# Reading substitutions in a minibinder for a BlaI/MecI/CopY family regulator

The target is a BlaI/MecI/CopY family transcriptional regulator from Chitinophagaceae: MKKEKKSVPTDAELEILQILWQHKGATVREVYDLISQRKKCAYTSTLKIMQNMTAKGLVRRTITDQVHTYEAAVEEARVRNSQVKELIDRFFRGSYSQLALHALGQSSKEEDLDELLDLVKKLKKDKK

The starting design is a 63-residue minibinder: MNLSEERKREILAENFAKEADLIEQIAELEKEPMKTELVKVLLRIYKRGLGEAREIIRSVLNS

Here is the predicted structure of the unmutated complex.
């Protein structure tokens, strides 16, 4: 409560960001229309979230002829890397070794293990 | 070659436990809001392991 969860988008914010990256910008109506095709949501909720995302620096708004267009203000790759780190922190106590040990115990298929090890090596390099 | 009933029981217990753990892990991973490459790889590995555990269970029950 006392500390703010800066730079970690909520699940709702991530859904909106993924739309904005894919469509290279959108209005609130366009975002709402895409989200509402898959789940029940209110237009005013989408609007409020996107306004809050602007205040948080996750998106930026451009106004042209009274049309408010939003673009993601954060890079997809940076958010993706942050989400990978959060998963490792939550499920594997921040340990790539724990990730590897747990996954190795779940399948005997060597192809799966090689793929995971390559990914872990890549993630360790990018950590710095 | 036929397995003893004790050995069959051990194999079933081990693989039922593995199945239960994998079902839970898969469910948690499927809740991830962003399907990163790590999530996709882990899901593939866990789903394969689940199938392997189920195959072993079925084989032992039919033996």
């Amino acid at each position: 409560m006392k500390k703010e969860k800066k730079s970690v988008p909520t699940d709702a914010e991530l859904e909106i960001l993924q739309i904005l990256w894919q469509h290279k910008g959108a209005t609130v109506r366009e975002v709402y229309d895409l989200i509402s095709q898959r789940k029940k949501c209110a237009y005013t909720s989408t609007l409020k979230i996107m306004q809050n995302m602007t205040a948080k620096g996750l998106v930026r708004r451009t106004i042209t002829d009274q049309v408010h267009t939003y673009e993601a203000a954060v890079e997809e790759a940076r958010v993706r890397n942050s989400q990978v780190k959060e998963l490792i922190d939550r499920f594997f106590r921040g340990s790539y070794s724990q990730l590897a040990l747990h996954a190795l115990g779940q399948s005997s298929k060597e192809e799966d293990l090689d793929e995971l090890l390559d990914l872990v090596k890549k993630l360790k390099k990018d950590k710095k | 070659m036929n397995l003893s009933e004790e050995r069959k029981r051990e194999i079933l217990a081990e693989n039922f436990a593995k199945e239960a753990d994998l079902i839970e892990q898969i469910a948690e991973l499927e809740k991830e809001p962003m399907k990163t490459e790590l999530v996709k790889v882990l899901l593939r590995i866990y789903k394969r392991g689940l199938g392997e555990a189920r195959e072993i269970i079925r084989s032992v029950l039919n033996s």

The site is mostly helical. The target's Leu87, Ile88, Phe91, Phe92 and Leu99 form a hydrophobic patch, with charged residues such as Arg90, Asp112 and Glu115 around it. The binder meets it with two helices and their connecting loop. All structures and outcomes here come from a model, with no experimental check.

Each round alters the reference, meaning the best design so far. Substitutions always refer to binder residues.

## Glu32Asp

What happens when an acidic loop residue is shortened? Predicted affinity decreases. The binder's Glu32 rests on the target's Leu87 and forms a salt bridge with Arg90. Aspartate keeps the charge but may lack the reach, although the model cannot place this variant reliably enough to show it.

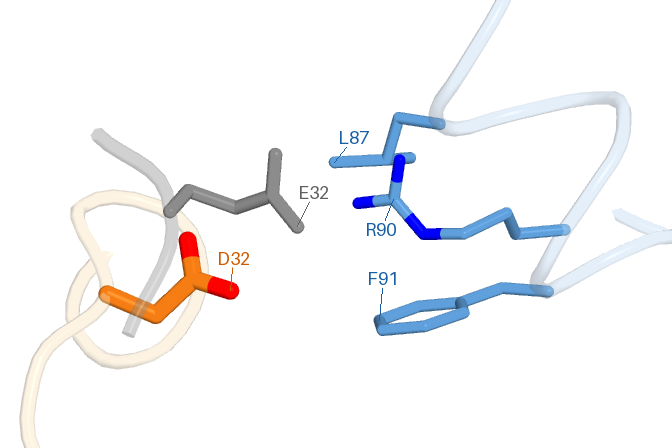
Glu32Asp overlaid on the reference pose, with the old side chain gray, the new one orange and the target's Leu87, Arg90 and Phe91 blue. In every panel, a dashed line is a polar contact in that particular model; the text goes by what most predictions agree on, which may be fewer bonds.

## Glu32Ala/Glu37Leu

Can nonpolar residues replace glutamates in the loop and second helix? The variant is less likely to bind, by the model, and its position is uncertain. Neither replacement can form the original salt bridges, from binder position 32 to the target's Arg90 and from 37 to its Lys122. Either loss could contribute.

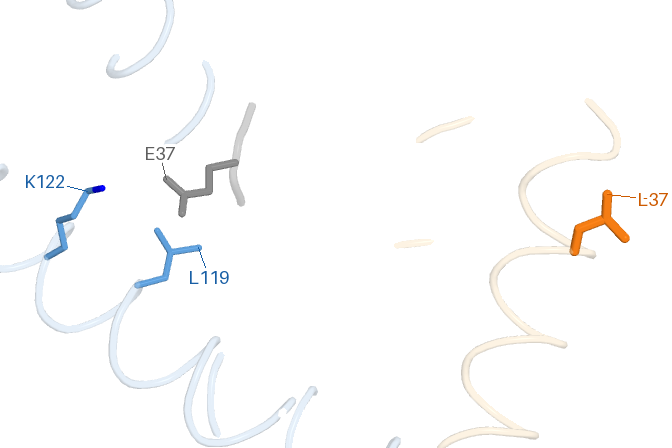
Glu37Leu overlaid on the reference pose, beside the target's Leu119 and Lys122.

## Glu28Phe/Glu32Met/Gly49Gln

How does the binder take two hydrophobic replacements and a glutamine in its second helix? Predicted affinity drops. The binder's Glu28 lies against the target's Phe91, while its Gly49 only grazes Gln106. Removing both acids near the target's Arg90 may be costly, but no dependable binding geometry emerges to confirm this.

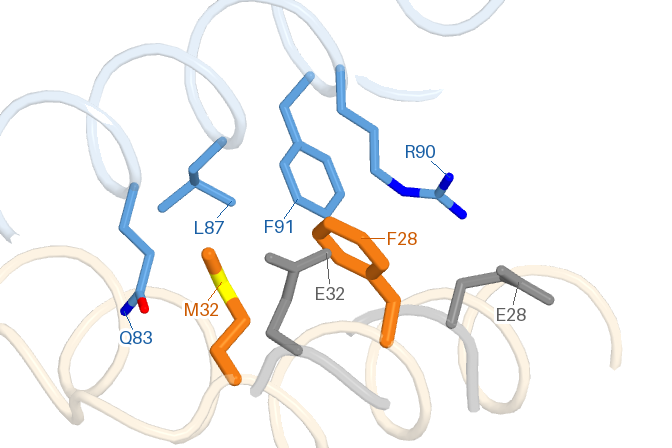
Glu32Met and Glu28Phe with the target's Gln83, Leu87, Arg90 and Phe91.

## Glu32Asp/Leu38Ile/Leu42Glu

What if the shorter acid accompanies changes to two second-helix leucines? Predicted affinity falls sharply, leaving no trustworthy placement. In the reference, the binder's Leu38 nestles among the target's Val84, Leu87, Ile88, Leu99 and Leu119, and its Leu42 meets Phe92 and Leu99. Burying a charge at 42 is a plausible penalty, though isoleucine's different branching may also matter, and Glu32Asp is unfavorable alone.

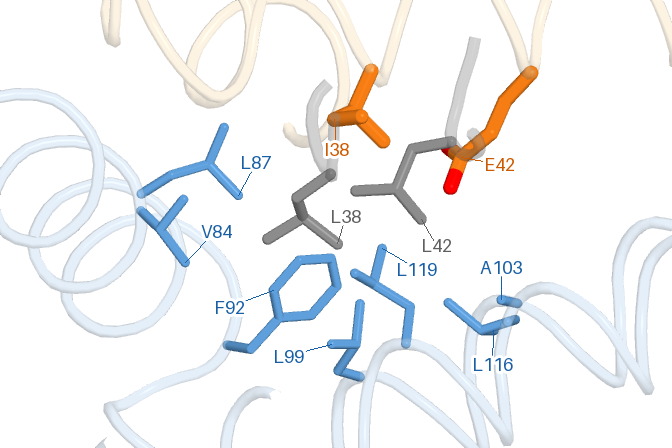
Leu38Ile and Leu42Glu overlaid on the reference pose, with target residues including Leu87, Phe92 and Leu99.

## Leu22Met/Thr36Leu/Leu38Met

Do hydrophobic replacements across both helices and the loop suit the site? By the model, binding becomes less likely. The binder's Leu22 originally touches the target's Gln106, and its Thr36 touches Arg80 and Val84. Larger or more flexible side chains may fit poorly there or at position 38, but the uncertain complex leaves the cause open.

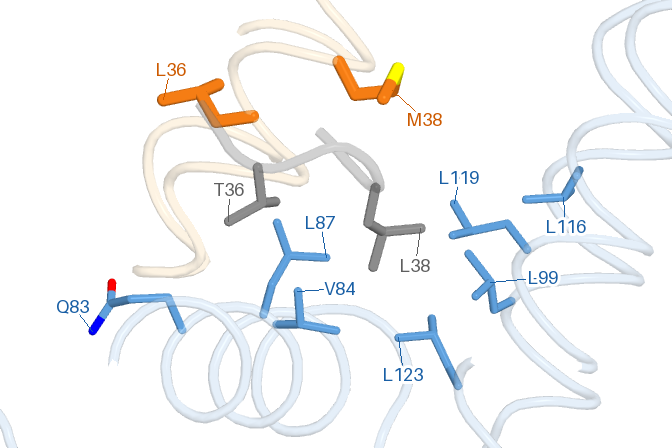
Leu38Met and Thr36Leu overlaid on the reference pose, with target residues including Val84, Leu87 and Leu99.

## Leu22Gln/Gln25Ser/Glu37Asp

What about a polar residue at 22 and shorter ones at 25 and 37? Predicted affinity declines. Serine offers less surface than the binder's Gln25, which leans on the target's His102, and Asp37 may struggle to reach the target's Lys122. These are inferences, since the model finds no convincing arrangement. The starting design remains the reference.

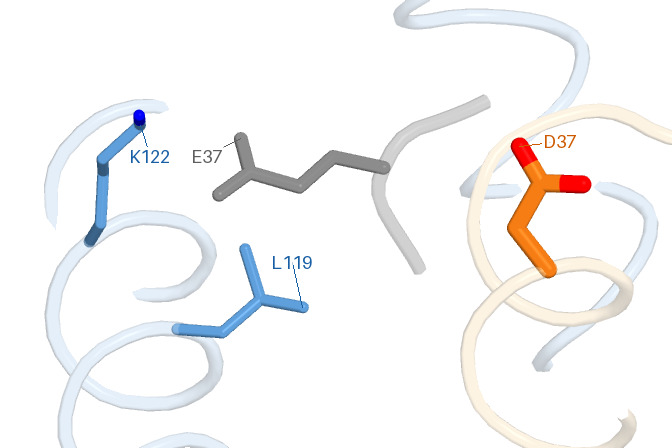
Glu37Asp overlaid on the reference pose, near the target's Leu119 and Lys122.

## Glu32Arg/Pro33Val/Gly49Gln

What follows from reversing the loop's charge, replacing its proline and putting glutamine at 49? Predicted affinity increases, and this becomes the reference.

The binder's Arg32 still rests on the target's Leu87, but now forms a salt bridge with Glu86 and a hydrogen bond to the Gln83 backbone. It sits near the like-charged target Arg90, which pairs with the binder's Glu28 instead. The binder's Val33 keeps proline's contacts with the target's Asp11 and Leu14, adds Glu15, and gives up a backbone hydrogen bond to Gln18. The binder's Gln49 hydrogen-bonds to the target's Gln106 backbone. The rearranged polar network may explain the gain, but no single substitution can take the credit.

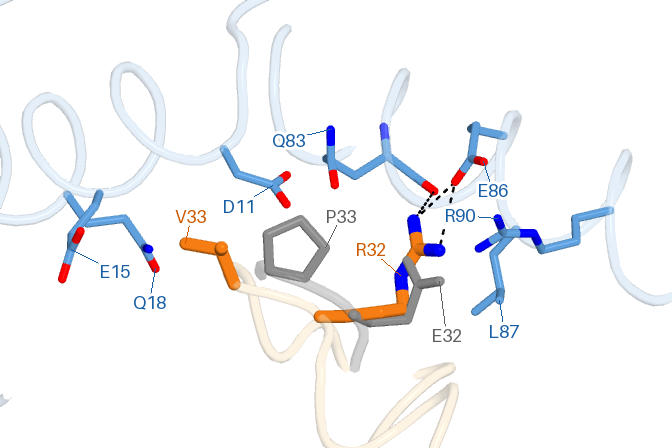
Pro33Val and Glu32Arg with target residues including Asp11, Glu15, Gln83, Glu86 and Arg90.

## Gln25Met

How does methionine compare with glutamine in the first helix? The design is much more likely to bind, by the model, and the substitution is carried forward. The binder's Gln25 has by now shifted onto the target's Phe91, and Met25 keeps that contact. A similarly long but nonpolar side chain probably suits the aromatic surface better. Elsewhere, the binder's Asp21 gains a hydrogen bond to the target's His102, and its Leu42 and Tyr46 settle against Leu99 and Ala103, respectively.

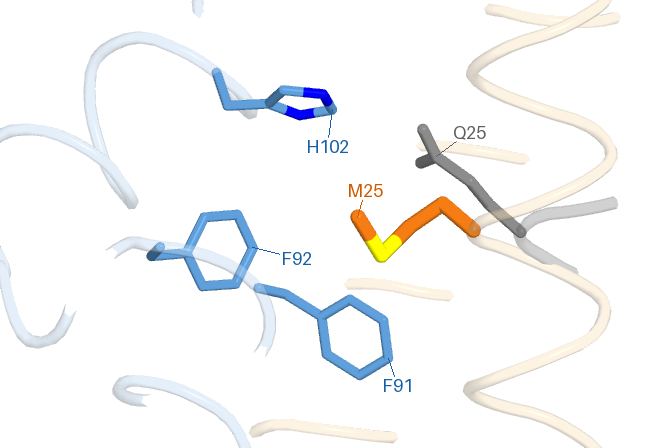
Gln25Met beside the target's Phe91, Phe92 and His102.

## Glu28Asp

Does it matter if this first-helix acid is one carbon shorter? Predicted affinity decreases greatly. The binder's Asp28 retains both the salt bridge with the target's Arg90 and the contact with Phe91, so its own contacts do not explain the drop. However, the binder's Arg32 loses its hydrogen bonds to the target's Gln83, and its Leu42 leaves Phe92. Keeping the bridge with a shorter arm may pull the binder out of position.

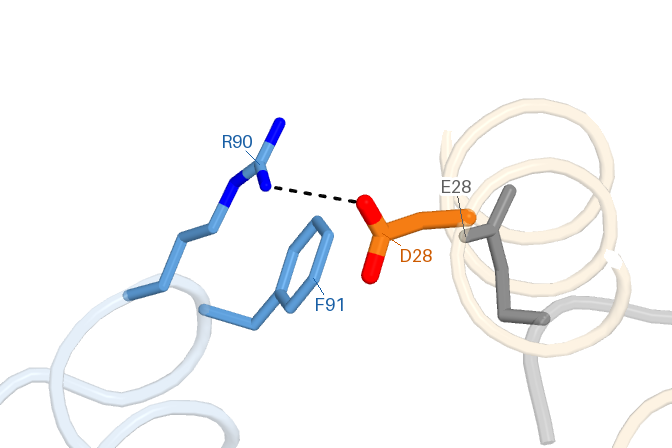
Glu28Asp with the target's Arg90 and Phe91.

## Glu28Phe/Arg32Phe/Val39Ile

What do two aromatic rings and a slightly larger second-helix residue bring? The model makes binding far less likely and cannot settle on a placement. Phenylalanines cannot reproduce the salt bridges to the target's Arg90 and Glu86, which probably outweighs any added hydrophobic surface. The binder's Val39 only brushes the target's Leu87, and the effect of enlarging it is unknown.

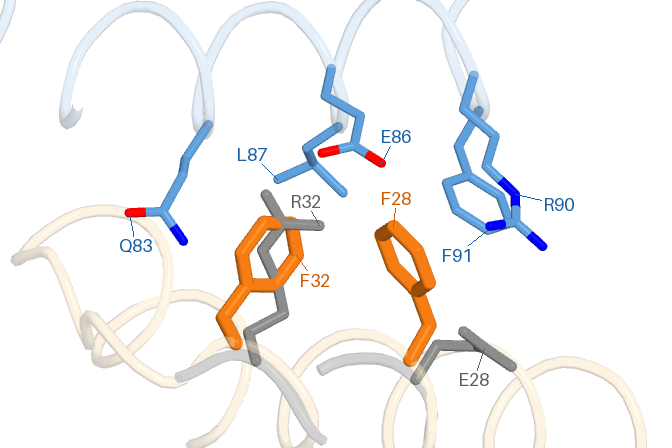
Arg32Phe and Glu28Phe with the target's Gln83, Glu86, Leu87, Arg90 and Phe91.

## Leu29Met/Val41Phe

And if one hydrophobic residue in each helix is exchanged for a longer one? Predicted affinity rises, making this the reference. The binder's Met29 extends leucine's contact with the target's Leu87 to Phe91 as well. Its Phe41 covers the target's Asp112 and Leu116 in addition to valine's partners, Glu115 and Leu119, although the binder's Leu38 slips off Leu119. Fuller packing probably helps, with the credit undivided between the substitutions.

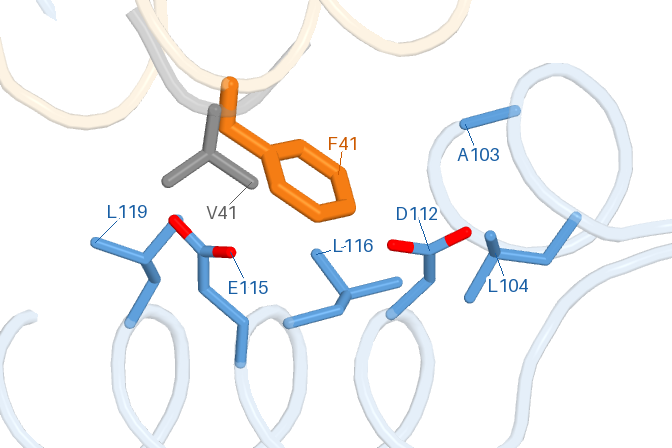
Val41Phe with target residues including Asp112, Glu115, Leu116 and Leu119.

## Lys18Arg/Gly51Lys

Does arginine in the first helix, together with lysine in the second, make a difference? Predicted affinity is essentially unchanged, and the reference stays. The binder's Lys18 lies against the target's Gln106, which Arg18 only skims. Position 51 makes no lasting target contact with either residue, so both changes appear peripheral.

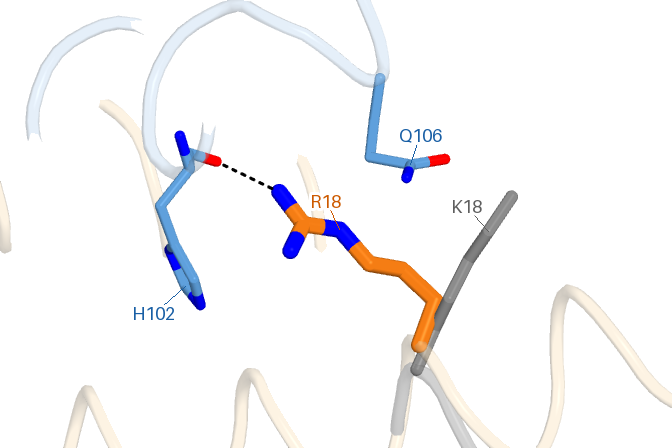
Lys18Arg near the target's His102 and Gln106.

## Phe16Tyr/Lys18Arg/Arg44Asn

What if that arginine comes with tyrosine at 16 and asparagine at 44? The variant is about as likely to bind, by the model, and is not kept. Binder position 16 stays clear of the target, and Arg18 touches the target's Gln106. Asn44 gives up arginine's salt bridges to the target's Asp112 and Glu115. Those bridges seem dispensable here, perhaps because water competes for charges at an interface's edge.

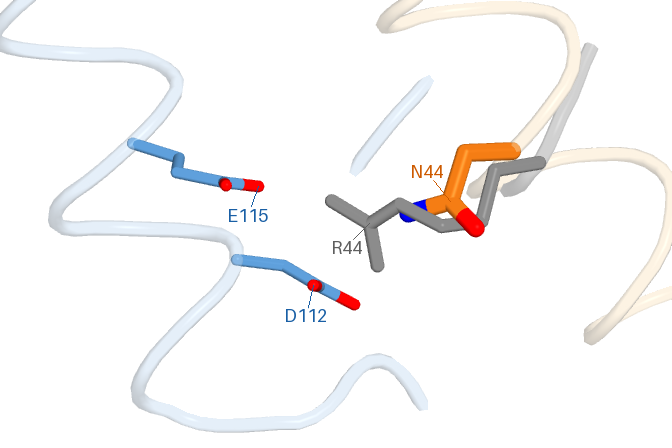
Arg44Asn with the target's Asp112 and Glu115.

## Lys40Glu/Ile45Val

How does the second helix respond to a charge reversal and a smaller branched residue? Predicted affinity holds about level, so the reference is retained. Binder position 40 has no persistent target partner, and Val45 touches the target's Asp112 just as isoleucine does. The binder's Glu37 regains its salt bridge with the target's Lys122, without evident net benefit.

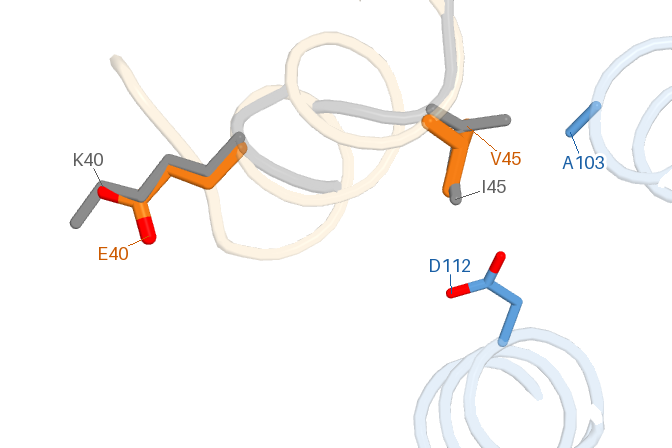
Ile45Val and Lys40Glu with the target's Ala103 and Asp112.

## Lys18Ala/Arg32Met/Arg44Phe

Can three basic residues become nonpolar? Predicted affinity drops steeply, and the complex becomes uncertain. Methionine cannot replace the polar bonds from the binder's Arg32 to the target's Gln83 and Glu86. That loss is a reasonable suspect, since position 44 has already shed its charge without apparent cost. Still, a ring beside the target's acids, or alanine's shorter reach toward its Gln106, could contribute.

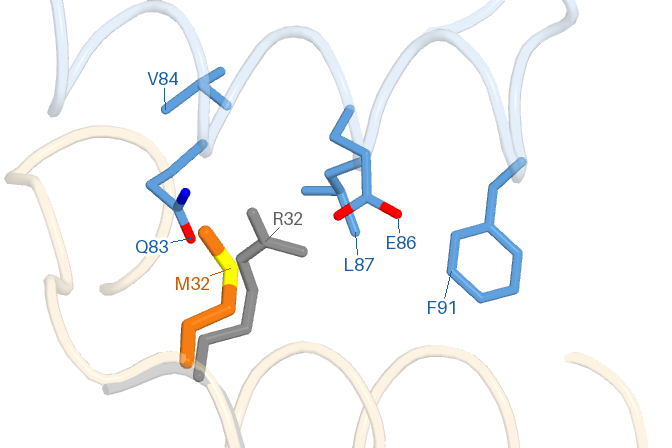
Arg32Met with the target's Gln83, Val84, Glu86, Leu87 and Phe91.

## Met25Leu

Is leucine interchangeable with methionine in the first helix? Binding is less likely, by the model. The binder's Met25 now spans the target's Phe91 and Phe92, whereas Leu25 reaches only Phe91. The hydrogen bond from the binder's Asp21 to the target's His102 also disappears. Methionine's unbranched length seems to matter along with its hydrophobicity.

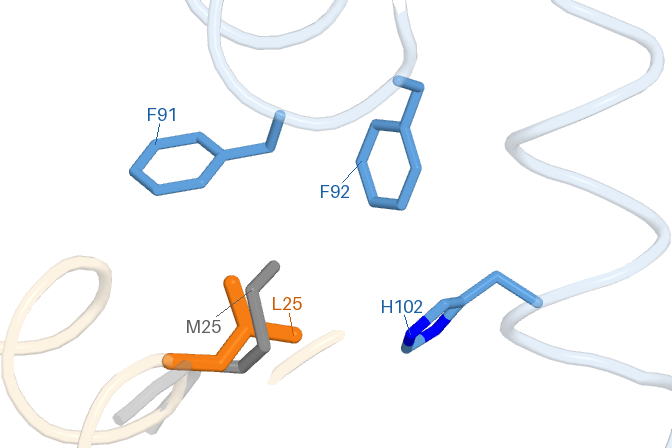
Met25Leu beside the target's Phe91, Phe92 and His102.

## What the target asks of a binder

The best design carries Gln25Met/Leu29Met/Glu32Arg/Pro33Val/Val41Phe/Gly49Gln. The model is confident in its interface and rates it far more likely to bind than the starting design.

Its sequence is: MNLSEERKREILAENFAKEADLIEMIAEMEKRVMKTELVKFLLRIYKRQLGEAREIIRSVLNS

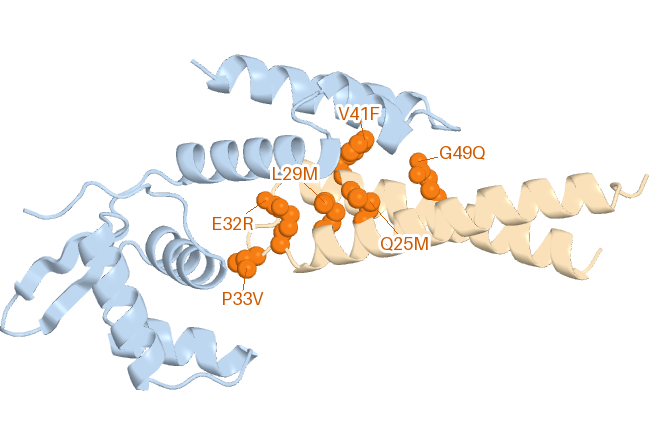
The whole final complex, with the target pale blue, the binder pale orange and side chains that differ from the start as orange spheres.

The predictions favor nonpolar coverage of the target's hydrophobic patch. The clearest preference is for methionine at binder position 25, across the target's Phe91 and Phe92. Leucines at 38 and 42 fill the center, while methionine at 29 and phenylalanine at 41, favored as a pair, extend the packing.

Beside that patch, the predictions favor long, charged side chains: glutamate at binder position 28 for the target's Arg90, and arginine at 32 for its Gln83 and Glu86, the latter supported in combination with Val33 and Gln49. Binder positions 16, 18, 40, 44, 45 and 51 appear tolerant of at least some changes.

The model argues against shortening the acids at 28 or 32 and against leucine at 25. On the less direct evidence of combined substitutions, it also disfavors making 28 or 32 nonpolar, or placing a charge at 42 against the target's hydrophobic patch.